# Antibody Fv variants against a bacterial carrier domain-containing protein

The target is a bacterial carrier domain-containing protein.

Target sequence (residues written without a prefix): MTDAQKTAALEIMDLFKQAIWEVDQKQLDDLELNHQISSLGIDSVAMLEVIGFLEDELEIHLPDEMLANVKTVGDLAMAVSKVRAAA

Starting Fv (heavy chain H:, light chain L:, each numbered sequentially): VH: QVQLVQSGAEVKKPGASVKVSCKASGYTSTSYFIHWVRQAPGQGLEWMGETDALYGYTTYNEKFKGKATMTRDTSTSTAYMELSSLRSEDTAVYYCTIDGDFDAALAYWGQGTLVTVSS VL: DIVMTQTPLSLSVTPGQPASISCRSSQSLQQFLGTNWLEWYLQKPGQSPKLLIYKASNRASGVPDRFSGSGSGTDFTLKISRVEAEDVGVYYCFQSFEDPYTFGQGTKLEIK

All structures and binding effects here are predicted by computation, not measured at the bench.

## L:S96R

L:S96, whose backbone hydrogen-bonds to target K71, becomes arginine. The variant is expected to bind less tightly than the parent sequence, here the starting Fv. No reliable complex emerges, though a bulky positive side chain may sit poorly beside K71.

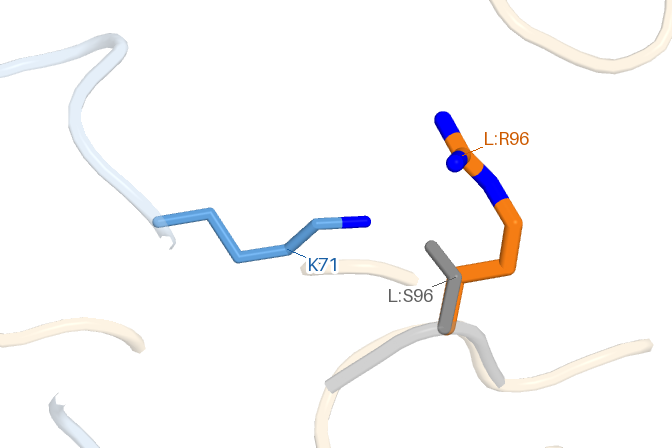
L:S96R laid onto the parent's pose near K71, with the old side chain gray, the new one orange and the target blue. Each close-up shows one of several predicted models, with close polar atoms joined by dashes; the description keeps to bonds found in a majority of the models.

## L:F32L and L:T35V

In CDR-L1, L:F32 rests against S44, M47 and V70, and L:T35 hydrogen-bonds to the A68 backbone. With leucine and valine in their places, predicted recognition of the target is far poorer than in the parent sequence. The binding geometry is uncertain; losing the ring, the hydroxyl or both could be responsible.

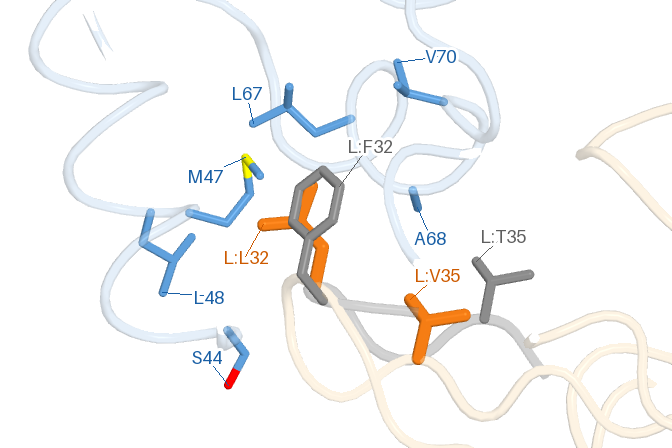
L:F32L and L:T35V with target S44, M47, A68 and V70.

## H:Y55W and L:T35I

H:Y55 lies against target M1, L33 and G74, while L:T35 bonds to the A68 backbone. The predicted effect of replacing both is neutral for binding, and the parent sequence stays. Tryptophan additionally reaches A9 and M78, and isoleucine trades the hydrogen bond for packing against A68, with no net benefit.

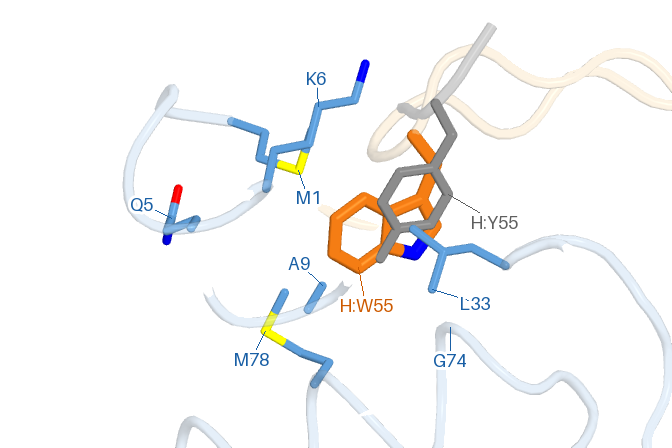
H:Y55W with target M1, A9, L33, G74 and M78.

## L:D99W and L:Y101E

Both original CDR-L3 residues hydrogen-bond to Q36. The replacements are predicted to leave the Fv just as able to bind, and are not kept. L:W99 retains the backbone bond and covers target N34, H35 and Q36. L:E101 bonds to Q36 and forms a salt bridge with K71. The cost of desolvating those charges may offset the gains.

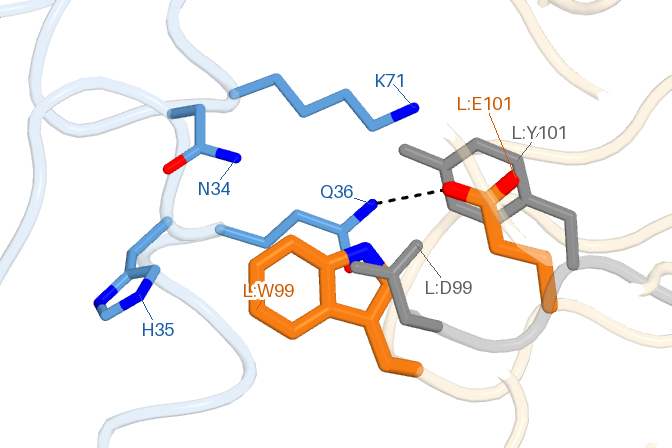
L:D99W and L:Y101E with target N34, H35, Q36 and K71.

## H:Y57W

H:Y57 in CDR-H2 contacts E32 and N34. Tryptophan here produces equivalent modelled binding, so the parent sequence stands. The larger ring meets target L33 and N34, apparently shifting the contact without improving it.

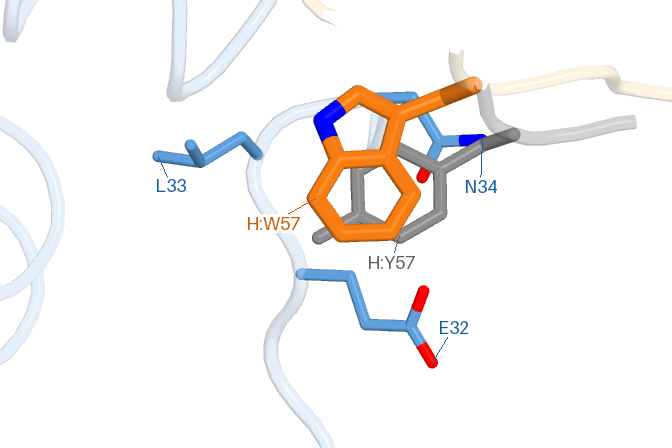
H:Y57W with target E32, L33 and N34.

## H:Y55F and L:F32M

H:Y55, against target M1, L33 and G74, loses its hydroxyl, and L:F32, against S44, M47 and V70, becomes methionine. This variant is expected to bind far less tightly than the parent sequence. It cannot be placed reliably on the target. Loss of the L:F32 ring is again a suspect, but the tyrosine hydroxyl may also matter.

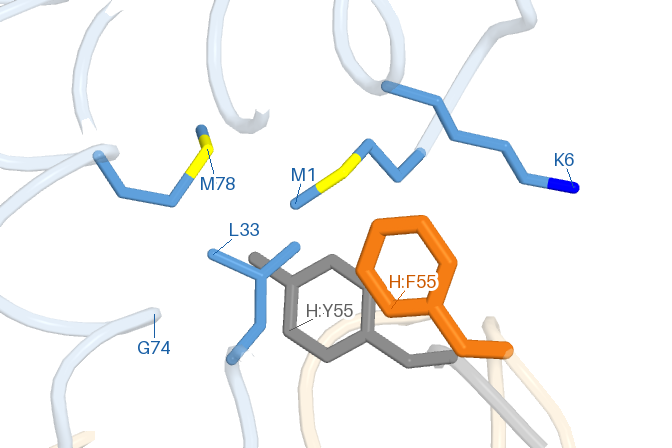
H:Y55F with target M1, L33 and G74.

## H:E50D and L:F32Y

H:E50, which has no stable target contact, shortens to aspartate, and L:F32 gains a hydroxyl beside S44, M47 and V70. Computed recognition is far poorer than in the parent sequence. No dependable structure results. The largely nonpolar patch may reject a hydroxyl, although an indirect effect of H:E50D cannot be excluded.

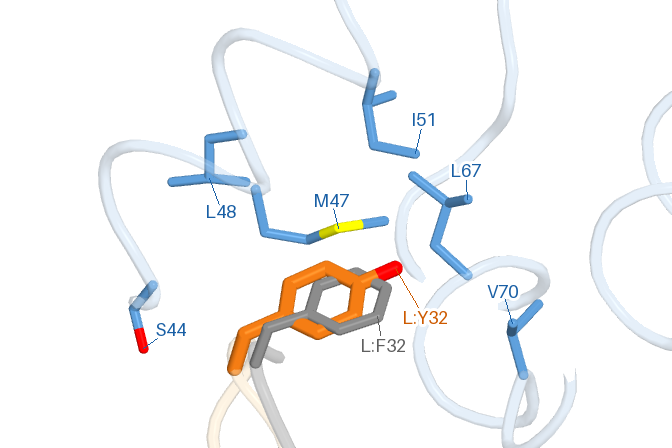
L:F32Y with target S44, M47, I51 and V70.

## L:L33M

L:L33 in CDR-L1 sits against target L48, D64, L67 and A68. The predicted effect of methionine here is strongly favorable for binding, and this variant becomes the parent sequence. L:M33 keeps D64, L67 and A68 but leaves L48, so the contacts alone do not explain the gain. An unbranched, flexible side chain may simply fit with less strain.

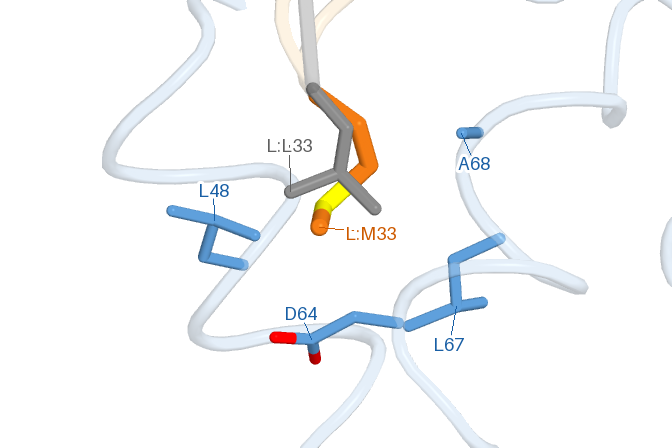
L:L33M with target L48, D64, L67 and A68.

## L:Q31D and L:D99N

L:Q31 hydrogen-bonds to the backbone of target L67 and V70 and touches A68, while L:D99 rests on Q36. The replacements are predicted to leave the Fv much less able to bind, and are dropped. The pose is unresolved. Aspartate is shorter than glutamine and cannot donate side-chain hydrogen bonds, making L:Q31D the likelier cause, though it is not tested alone.

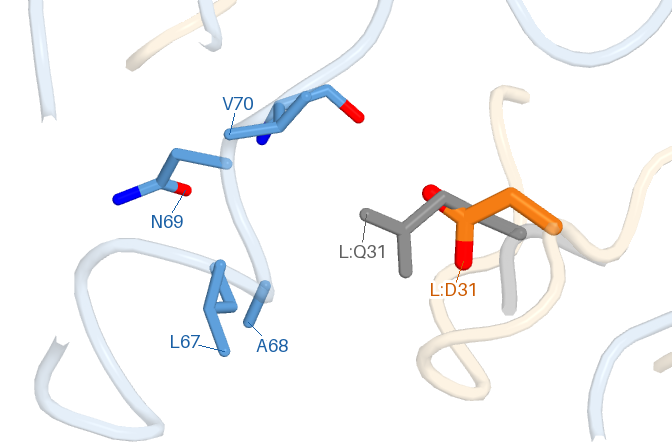
L:Q31D laid onto the parent's pose, with target L67, A68, N69 and V70.

## H:S31D and H:D101R

Neither H:S31 in CDR-H1 nor H:D101 in CDR-H3 touches the target consistently. Compared with the parent sequence, the pair of replacements produces tighter predicted binding, and both are carried forward.

H:R101 forms a salt bridge with D75 and lies along M78, while H:D31 only grazes M78 and K82. Neighbouring H:F102 gains contact with M66 and N69, although L:T35 and L:Y101 lose their hydrogen bonds. Reversing the charge near acidic D75 is a plausible benefit, but the two replacements are not separated.

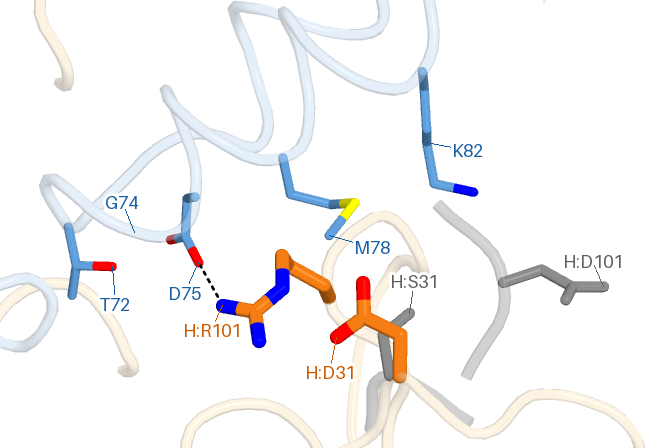
H:D101R and H:S31D, with the earlier binder laid onto the new pose, near target D75, M78 and K82.

## L:M33K and L:K55Q

L:M33 contacts target D64, L67 and A68, and L:K55 hydrogen-bonds to N69. The variant is expected to bind far less tightly than the parent sequence. Yet L:Q55 keeps the N69 bond, and L:K33 adds a salt bridge to D64. Placing a charge against target L48 and L67 may cost more than that bridge returns, and L:F32 also loses touch with V70.

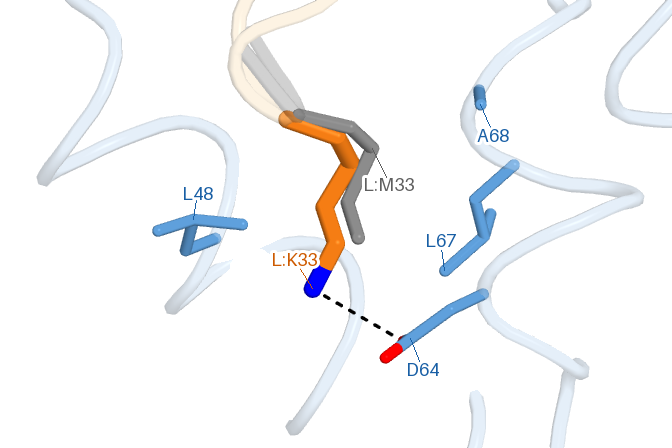
L:M33K with target L48, D64, L67 and A68.

## L:W37S and L:E98Y

L:W37 lies against N69 and K71, whereas L:E98 only brushes Q36 and S38. In this variant, predicted recognition is about equal to that of the parent sequence, which is retained. Serine makes no lasting contact, but tyrosine settles against S38, and L:F97 and L:Y101 gain hydrogen bonds. These gains in CDR-L3 may balance the lost tryptophan.

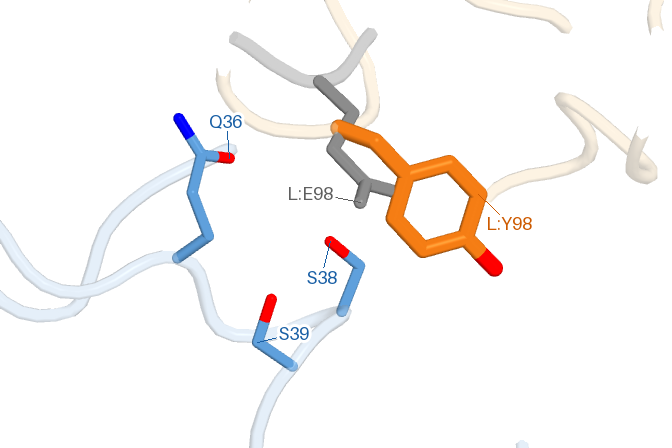
L:E98Y with target Q36, S38 and S39.

## L:K55F

L:K55 in CDR-L2, hydrogen-bonded to N69, becomes phenylalanine. The computed effect on binding is neutral, and lysine stays. The ring only skims A68 and N69, suggesting that the hydrogen bond contributes little.

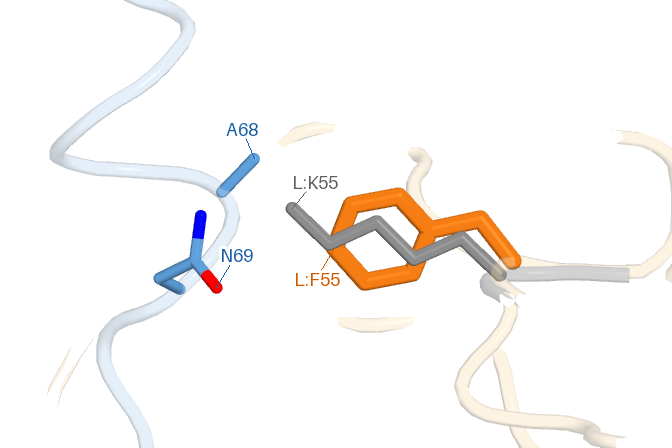
L:K55F with target A68 and N69.

## H:L54W and L:D99R

H:L54 contacts M78, and L:D99 now touches Q36 only lightly. These replacements are predicted to leave the Fv better able to bind, and both enter the parent sequence.

H:W54 spans M1, Q5 and M78. L:R99 hydrogen-bonds to the N34 backbone, lies against Q36 and bonds to it through its own backbone. L:T35 also regains its bond to A68. The broad ring probably suits the methionines, and arginine has the reach to donate to the target backbone; either or both may supply the gain.

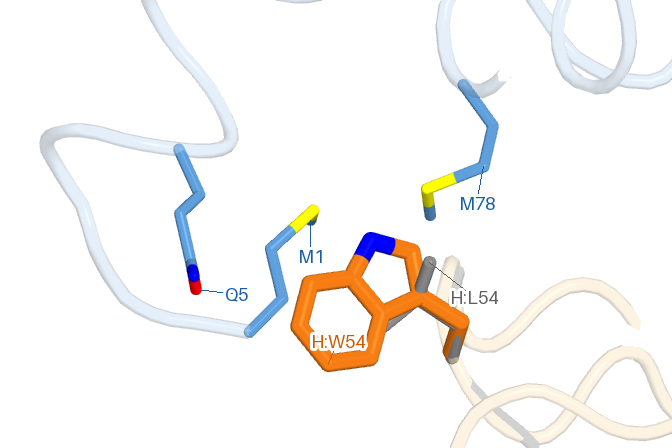
H:L54W with target M1, Q5 and M78.

## L:T35I and L:S96G

L:T35 hydrogen-bonds to the A68 backbone, and the backbone of L:S96 bonds to K71. The replacements produce modelled binding equivalent to that of the parent sequence and are not adopted. Isoleucine again rests on A68, perhaps making up for the lost bond, and glycine preserves the K71 bond, which needs no side chain.

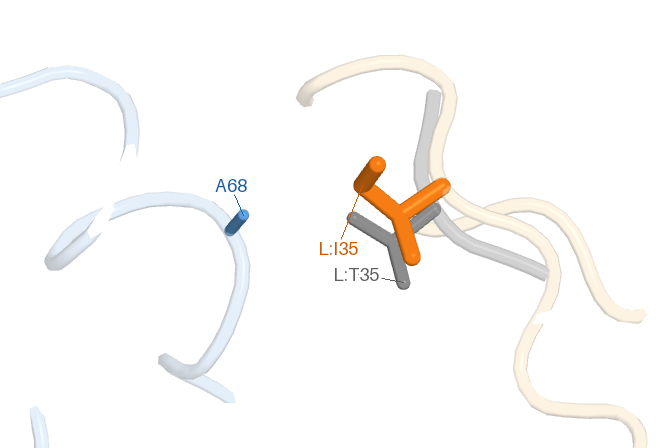
L:T35I with target A68.

## H:F102I and L:F97H

H:F102 covers N69, D75, M78, A79 and K82, while L:F97 touches S38 and bonds to Q36 through its backbone. The variant is expected to bind about as well as the parent sequence, which remains in place. Isoleucine keeps only a faint contact with N69, and histidine stays on S38. New hydrogen bonds from L:S96 and L:Y101 may compensate for the lost packing.

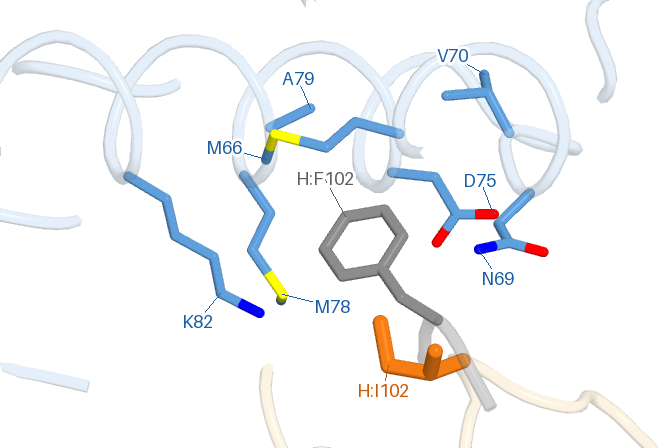
H:F102I with target N69, D75, M78, A79 and K82.

## L:Y101F

L:Y101, now only grazing K71, loses its hydroxyl. Predicted recognition matches that of the parent sequence, and tyrosine is kept. Phenylalanine makes the same marginal contact, so the hydroxyl appears dispensable.

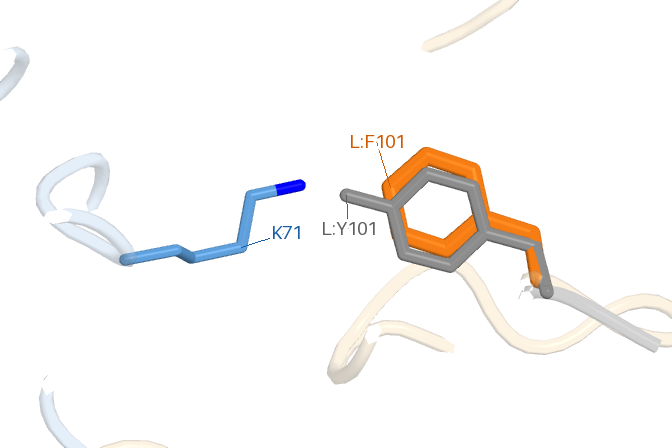
L:Y101F with target K71.

## The resulting design

The best design carries H:S31D, H:L54W, H:D101R, L:L33M and L:D99R, and is predicted to bind far better than the starting Fv, with a confidently modelled interface.

Final sequence: VH: QVQLVQSGAEVKKPGASVKVSCKASGYTSTDYFIHWVRQAPGQGLEWMGETDAWYGYTTYNEKFKGKATMTRDTSTSTAYMELSSLRSEDTAVYYCTIDGRFDAALAYWGQGTLVTVSS VL: DIVMTQTPLSLSVTPGQPASISCRSSQSLQQFMGTNWLEWYLQKPGQSPKLLIYKASNRASGVPDRFSGSGSGTDFTLKISRVEAEDVGVYYCFQSFERPYTFGQGTKLEIK

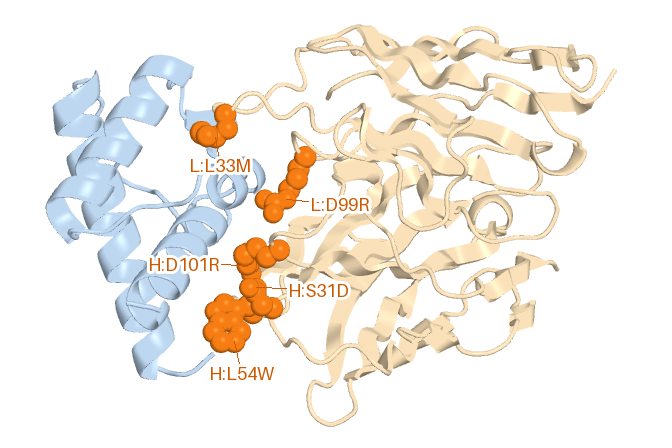
The final complex, with the target pale blue, the binder pale orange and side chains that differ from the start as orange spheres.

## What the predictions favor

CDR-L1 appears to anchor the interface. The predictions favor glutamine at L:31 to bond with the target backbone, phenylalanine at L:32 against M47 and V70, and flexible, nonpolar methionine at L:33 beside target L67 and A68. Only the methionine's benefit is isolated; the other preferences are inferred from paired replacements.

Around this anchor, they favor arginine at H:101 facing D75, together with aspartate at H:31, and tryptophan at H:54 over M1 and M78, together with arginine at L:99 along N34 and Q36. Enlarging the tyrosines at H:55 and H:57 brings no evident gain, and L:55 and L:101 tolerate change.

The changes to avoid, on these predictions, are arginine at L:96 near K71 and, less certainly, any of the tested replacements of L:F32, a short acid at L:31, and lysine at L:33, even though it offers a salt bridge.